An aspartate near the start of a helix is the landmark of this site, with a hydrophobic face running on from it and charged loops alongside. It belongs to the target, a response regulatory domain-containing protein from Chitinophagaceae. All structures here are computed, and the binding effects estimated from them have not been tested experimentally.

Target: MHAMKKRVLIFDDDADILHVCTIVLETSGFEVATQNNCHDIVKKVADCRPDVILLDNKIPPTGGIVASQELKASIDYRGLPIVFFSANQDIARLAGEAGADFYIEKPFDLDHLVMMLRRACAGY

Starting 72-residue minibinder: MEETEEERAIRAEYEAKRREIKREMRRRLREMPGLSPERRIEGIPIVMELLKRLGIEETRYERRIRRARRRR

Here is the predicted structure of the unmutated complex.
């Protein structure tokens, strides 16, 4: 029996950030998918079937708070863990507004990112 | 409310720094596919440091823009 890799779906509109995160998380044992916008986010999540979402606060068109709320309003995806990340000092408040399960403040280290994603996956 | 001249200057400075960091990030990322697995692992701290710098600049921008808005 082969161990199943956990899949991270990353929402960030910066192609270079997506590229770096893909390399570092794949090297850390994750399968990675990326989106550069949150338009039609429920469909994107359904197509991807991720184990955890890494969601930037400033993802177009709506921003990460609205995007997270849309997923949490869905019966199918309200239990899917969302890790919210932002440079905003009020990230705990923003994550609470978003209904996000976890948050990471920018700047962050690789080991913190990996630990948080593993925690999110383990809680489900 | 419309962005002031001070706010535009703050944004422009941030975007210039962001472009510089992203340029170096792209350069490093172009180097990585030709490396052995061991060498790719050694490159990870370098690209993570660039991502960290990008986050520092974004945090500085958020603080500066908030402060500028309070001066209105």

The binder's first helix sets Arg18, Lys22 and Arg26 against the target's Asp14 and Asp16. Its second helix covers the target's Ile17, Val20, Val24 and Phe108, then reaches the loops around Lys58 and Lys106. All mutations are in the binder, and each candidate is compared with the parent sequence, the best design so far.

## Candidate 1

With Arg18→His/Leu29→Lys/Leu54→Phe/Gly55→Val, predicted affinity falls sharply. Lys29 gains a salt bridge to the target's Asp16, but His18 loses the one to Asp14, and Phe54 leaves Ile17. The binder shifts, and its Arg26 also lets go of Asp16.

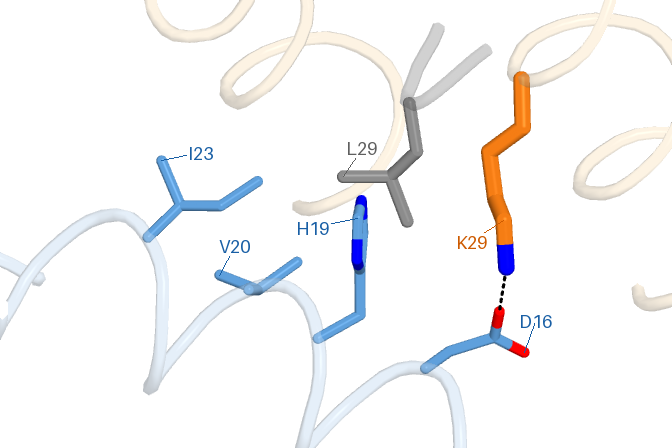
Leu29→Lys beside Asp16, His19, Val20 and Ile23, with the old side chain gray, the new one orange and target residues blue. Only one of the repeated predictions is pictured each time, with dashes for its possible hydrogen bonds; the text goes by what most predictions agree on, which may be fewer bonds.

## Candidate 2

Arg18→Tyr/Ile41→Leu/Glu62→Lys/Arg63→Gln makes the modelled interface deteriorate badly. Tyr18 only grazes the target's Asp14, and Lys62 cannot pair with its Lys58. Those lost salt bridges probably outweigh Leu41's closer fit against the target's Thr27.

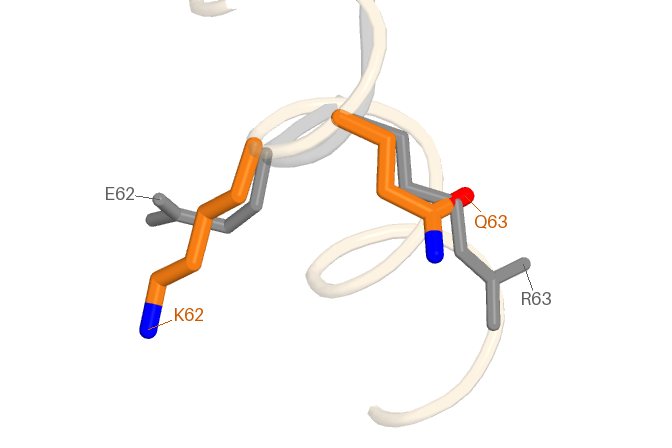
Glu62→Lys/Arg63→Gln, with the old binder laid onto the new pose and no target residue close enough to draw.

## Candidate 3

Predicted affinity falls steeply with Lys22→Ile/Ile41→Met/Glu62→Ile/Arg63→Glu. The binder cannot be placed reliably, so its new contacts are unknown. Isoleucine can replace neither Lys22's pairing with the target's Asp14 and Asp16 nor Glu62's with Lys58.

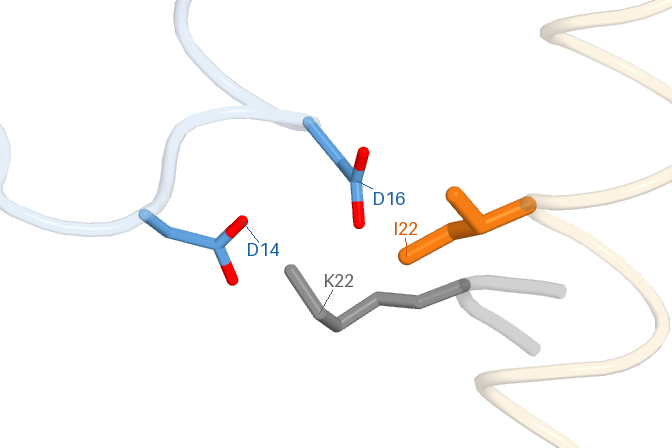
Lys22→Ile beside the target's Asp14 and Asp16.

## Candidate 4

The modelled interface deteriorates greatly under Ile44→Gln/Leu51→Ile/Lys52→His/Arg66→Tyr. Polar Gln44 abandons the target's Val24 and Thr27, while Ile51 trades Ile17 and Phe108 for Val20. His52 loses the salt bridge to the target's Asp109, and Tyr66 the hydrogen bond to Gln89, so the damage may be spread widely.

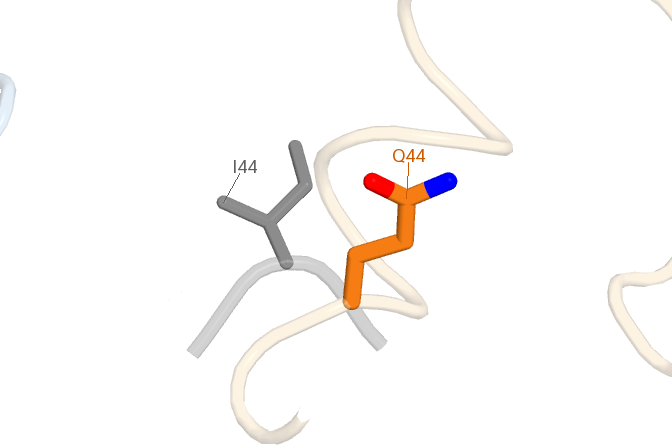
Ile44→Gln, with the old binder laid onto the new pose and no target residue within drawing range.

## Candidate 5

Arg26→Lys/Ile44→Thr/Thr59→Arg/Glu62→Ser brings a large fall in predicted affinity. No dependable binding mode emerges. The replaced residues touched the target's Asp16, Val24, Lys106 backbone and Lys58, respectively, and their effects cannot be separated.

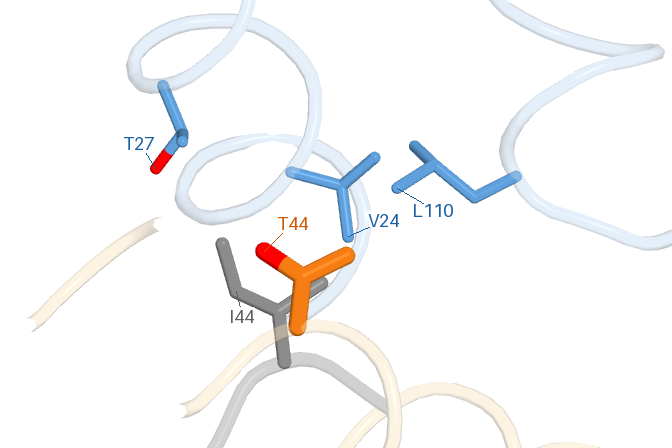
Ile44→Thr near the target's Val24, Thr27 and Leu110.

## Candidate 6

With Lys22→Asn/Glu62→Gln, the modelled interface deteriorates severely. The binder's position again becomes uncertain. Both amides are polar but neutral, which suggests that charge matters opposite the target's aspartates, its Lys58, or both.

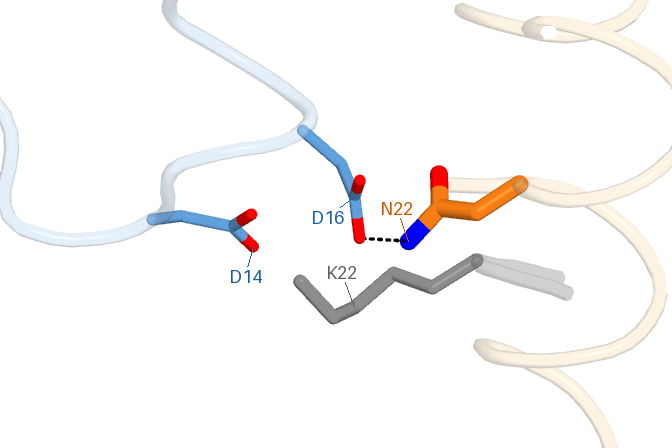
Lys22→Asn beside the target's Asp14 and Asp16.

## Candidate 7

Leu54→Asn/Glu62→Gly sends predicted affinity falling a long way. The model finds no convincing placement. Leu54 had covered the target's Ile17 and Glu62 had paired with Lys58; glycine may also loosen the binder's helix.

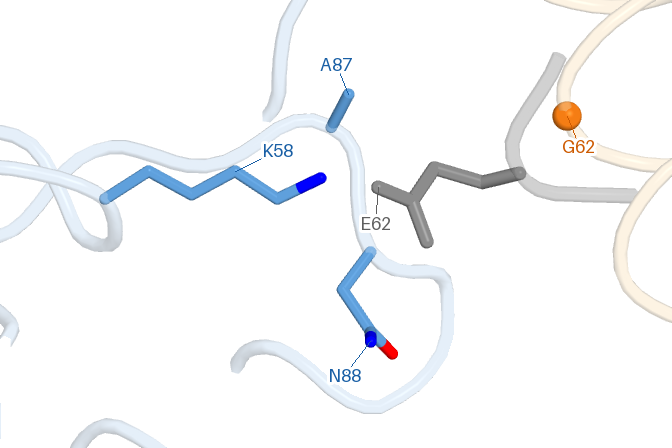
Glu62→Gly laid onto the earlier design's pose, near the target's Lys58, Ala87 and Asn88.

## Candidate 8

With Leu29→Arg/Val47→Leu/Met48→Ala/Lys52→Tyr, the modelled interface improves. Where Leu29 only lay against the target's His19 and Val20, Arg29 forms a salt bridge to Asp16, hydrogen-bonds to His19 and touches Ile23. Leu47 extends from the target's Val20 to Ile23.

Ala48 keeps only the target's Leu110, giving up Val24 and Phe108, while Tyr52 exchanges a salt bridge to Asp109 for a broad contact across Pro107, Phe108 and Asp109. The smaller residue may make room for the ring, though no mutation can be credited alone. All four enter the parent sequence.

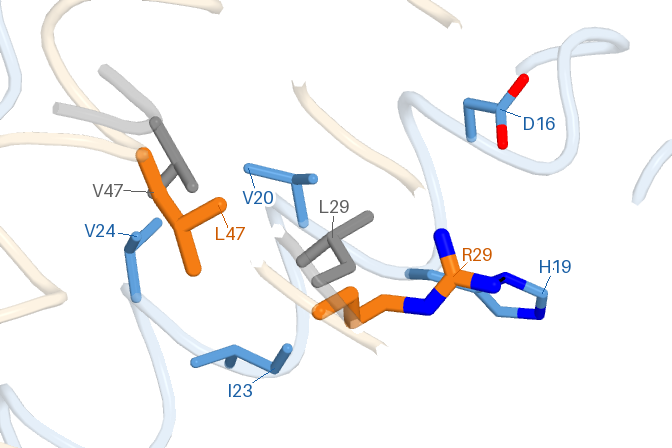
Leu29→Arg/Val47→Leu among the target's Asp16, His19, Val20, Ile23 and Val24.

## Candidate 9

Predicted affinity falls heavily with Arg18→Lys/Leu51→Asp. The complex is too uncertain to read. Leu51 sat against the target's Val20 and Cys21, where burying a carboxylate is probably costly, although the shorter Lys18 may contribute.

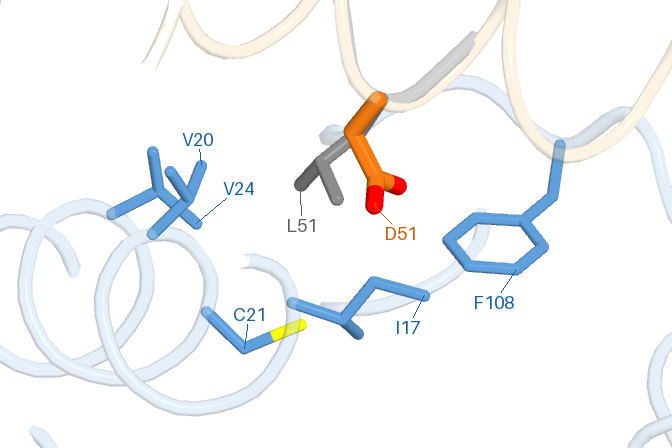
Leu51→Asp laid onto the earlier design's pose, among the target's Ile17, Val20, Cys21, Val24 and Phe108.

## Candidate 10

Predicted affinity rises with Gly43→Thr/Ile56→Ala. Thr43, like the glycine, has no lasting target contact, and Ala56 still rests on the target's Pro107. The binder's Ile44 even loses touch with Val24, so contacts do not explain the gain; replacing glycine might steady the helix. Both mutations join the parent sequence.

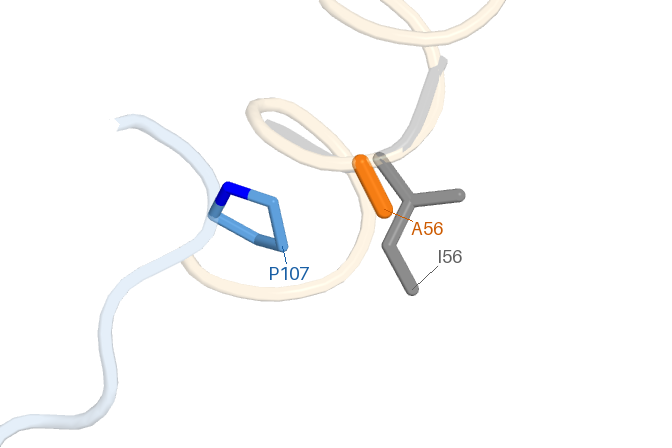
Ile56→Ala beside the target's Pro107.

## Candidate 11

Lys22→Tyr/Arg63→Gln causes the modelled interface to deteriorate. Gln63 stays against the target's Gln89. Tyr22 still touches Asp14 and Asp16 but offers a hydrogen bond in place of salt bridges, making the missing charge the likelier cause.

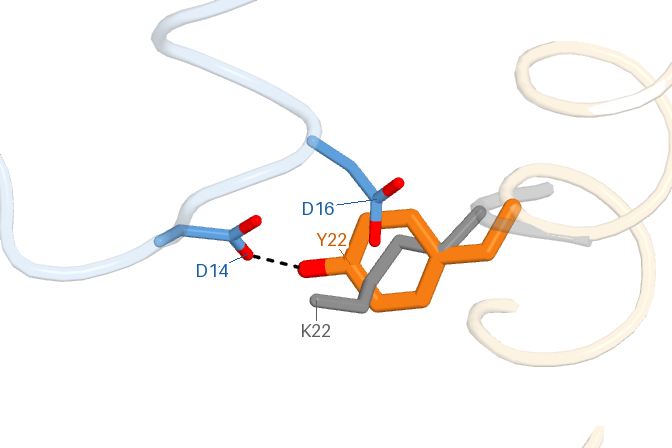
Lys22→Tyr beside the target's Asp14 and Asp16.

## Candidate 12

With Arg26→Asp/Arg66→Val, predicted affinity falls. Asp26 puts a negative charge beside the target's Asp16, presumably turning attraction into repulsion. Val66 also gives up the salt bridge that Arg66 makes with the target's Asp90 in the parent sequence.

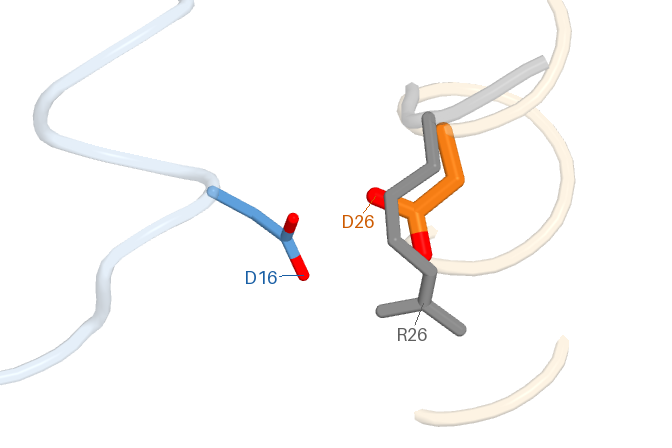
Arg26→Asp beside the target's Asp16.

## Candidate 13

The modelled interface deteriorates markedly with Leu47→Ala/Leu54→Tyr. Tyr54 keeps the target's Ile17 and adds a hydrogen bond to Asp14, but Ala47 scarcely reaches Val20 and loses Ile23. The binder's Arg29 also loses Ile23 and its hydrogen bond to His19, hinting that Leu47 supports it.

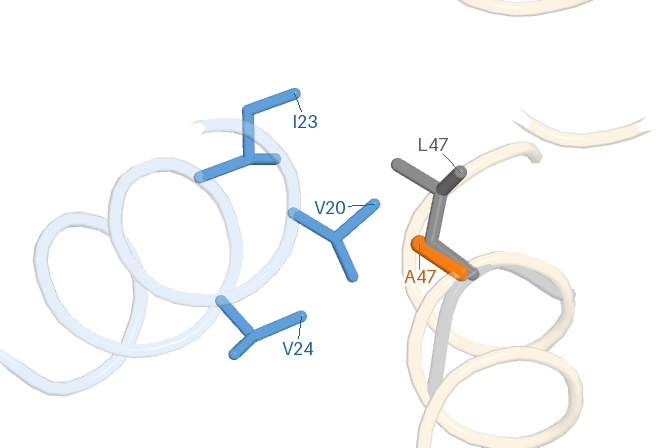
Leu47→Ala facing the target's Val20, Ile23 and Val24.

## Candidate 14

Arg18→Glu/Arg29→Gln/Gly55→Pro/Arg66→Ile produces a steep fall in predicted affinity. The arginines' salt bridges to the target's Asp14, Asp16 and Asp90 vanish, though Gln29 still hydrogen-bonds to His19. Pro55 touches the target's Lys106 but may distort the binder's helix.

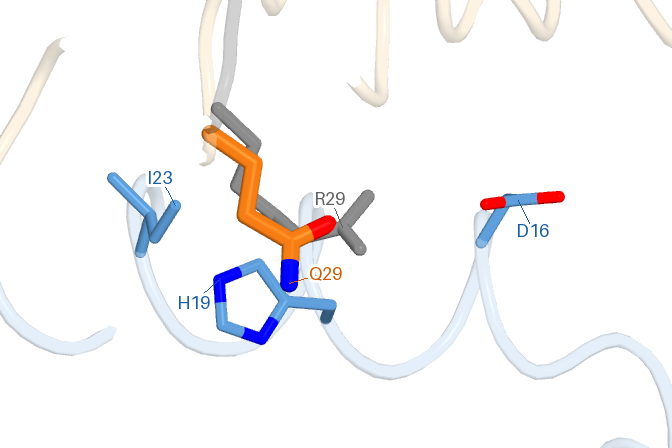
Arg29→Gln near the target's Asp16, His19 and Ile23.

## Candidate 15

Under Arg26→His/Leu47→Val, the modelled interface deteriorates substantially. His26 loses the salt bridge to the target's Asp16, and Val47 holds Val20 but falls short of Ile23. The binder's Arg29 sheds the same contacts as with Ala47, strengthening the case for leucine's reach.

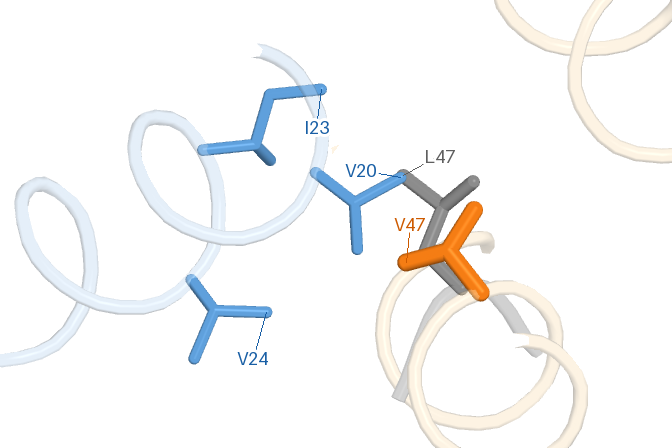
Leu47→Val facing the target's Val20, Ile23 and Val24.

## Candidate 16

Leu51→Phe/Arg66→Lys makes predicted affinity fall. The ring adds the target's Phe108 and Leu110 to leucine's contacts, but the binder's Leu47 loses Ile23 and Ala48 loses Leu110, possibly through crowding. Lys66, despite its charge, does not hold the target's Asp90.

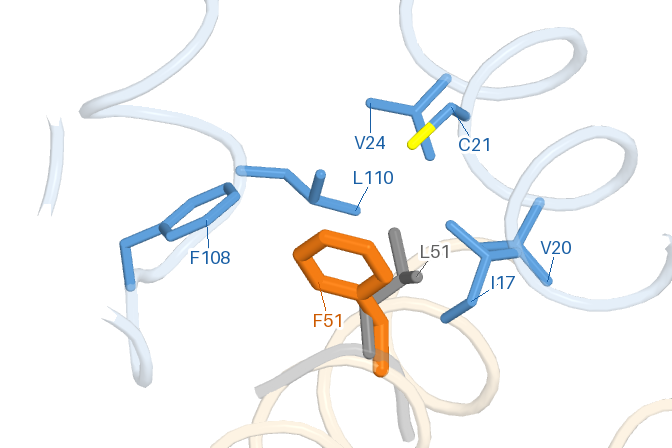
Leu51→Phe among the target's Ile17, Val20, Cys21, Val24, Phe108 and Leu110.

## Candidate 17

With Lys22→Ala/Arg29→Tyr/Gly55→Ile/Ala56→Gln, the modelled interface deteriorates sharply. Ala22 and Tyr29 forfeit salt bridges to the target's aspartates, though Tyr29 hydrogen-bonds to Asp16. Ile55 spreads over the target's Lys106 to Phe108, but Gln56 only brushes Pro107, and the binder's Thr59 loses its backbone hydrogen bond to Lys106.

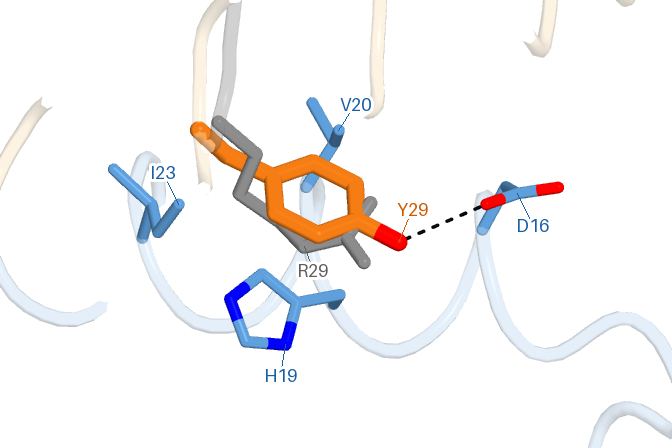
Arg29→Tyr beside the target's Asp16, His19, Val20 and Ile23.

## Candidate 18

Predicted affinity falls far with Arg18→His/Arg26→Lys/Arg29→His/Ala48→Asn. Lys26 preserves its salt bridge, and Asn48 adds a hydrogen bond to the backbone of the target's Leu110. The histidines, shorter and mostly neutral, lose the salt bridges to Asp14 and Asp16, probably the greater cost.

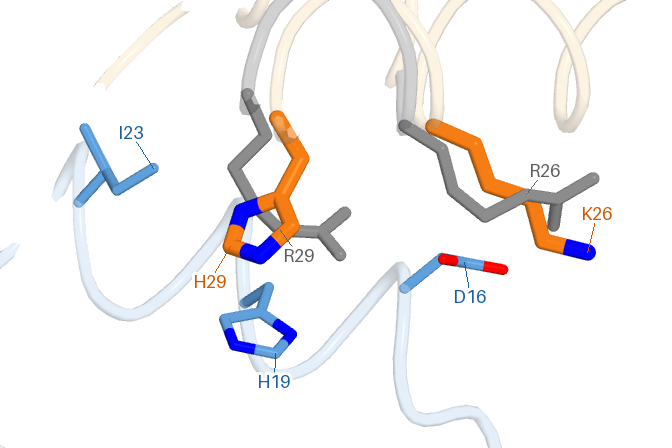
Arg29→His/Arg26→Lys near the target's Asp16, His19 and Ile23.

## What the target wants

The best design overall is candidate 10, carrying Leu29→Arg/Gly43→Thr/Val47→Leu/Met48→Ala/Lys52→Tyr/Ile56→Ala. Its interface is modelled with confidence, and its predicted affinity is far above that of the starting design.

Final sequence: MEETEEERAIRAEYEAKRREIKREMRRRRREMPGLSPERRIETIPILAELLYRLGAEETRYERRIRRARRRR

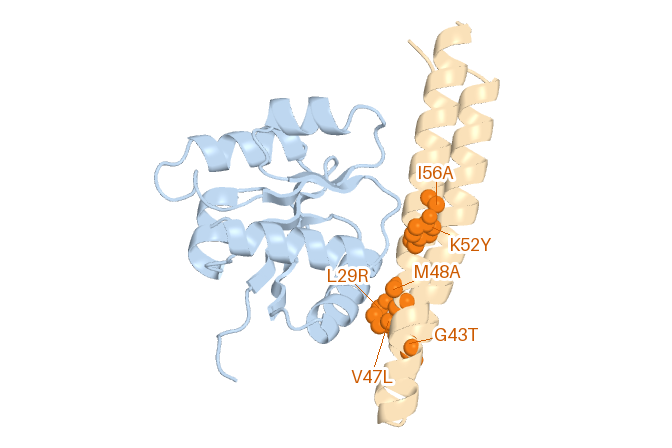
The final complex, with the target pale blue, the binder pale orange and side chains that differ from the start as orange spheres.

The predictions favor long, positively charged side chains at binder positions 18, 22, 26 and 29, facing the target's Asp14 and Asp16. Arginine at 29 also engages the target's His19 and Ile23. Over the hydrophobic face, they favor aliphatic residues at binder positions 44, 47, 51 and 54, with leucine at 47 long enough to reach Ile23.

Along the target's loops, the preferred design has small residues at 48 and 56 and a tyrosine at 52 lying across Pro107 to Asp109. It retains the binder's Glu58 and Thr59 against Lys106, Glu62 against Lys58, and Arg66 against Asp90.

The predictions disfavor neutralizing or reversing the charges in these salt bridges, putting polar groups on the hydrophobic face, and adding bulk merely to touch more of the target. Because every candidate changes several residues, these patterns are firmer than the verdict on any single mutation.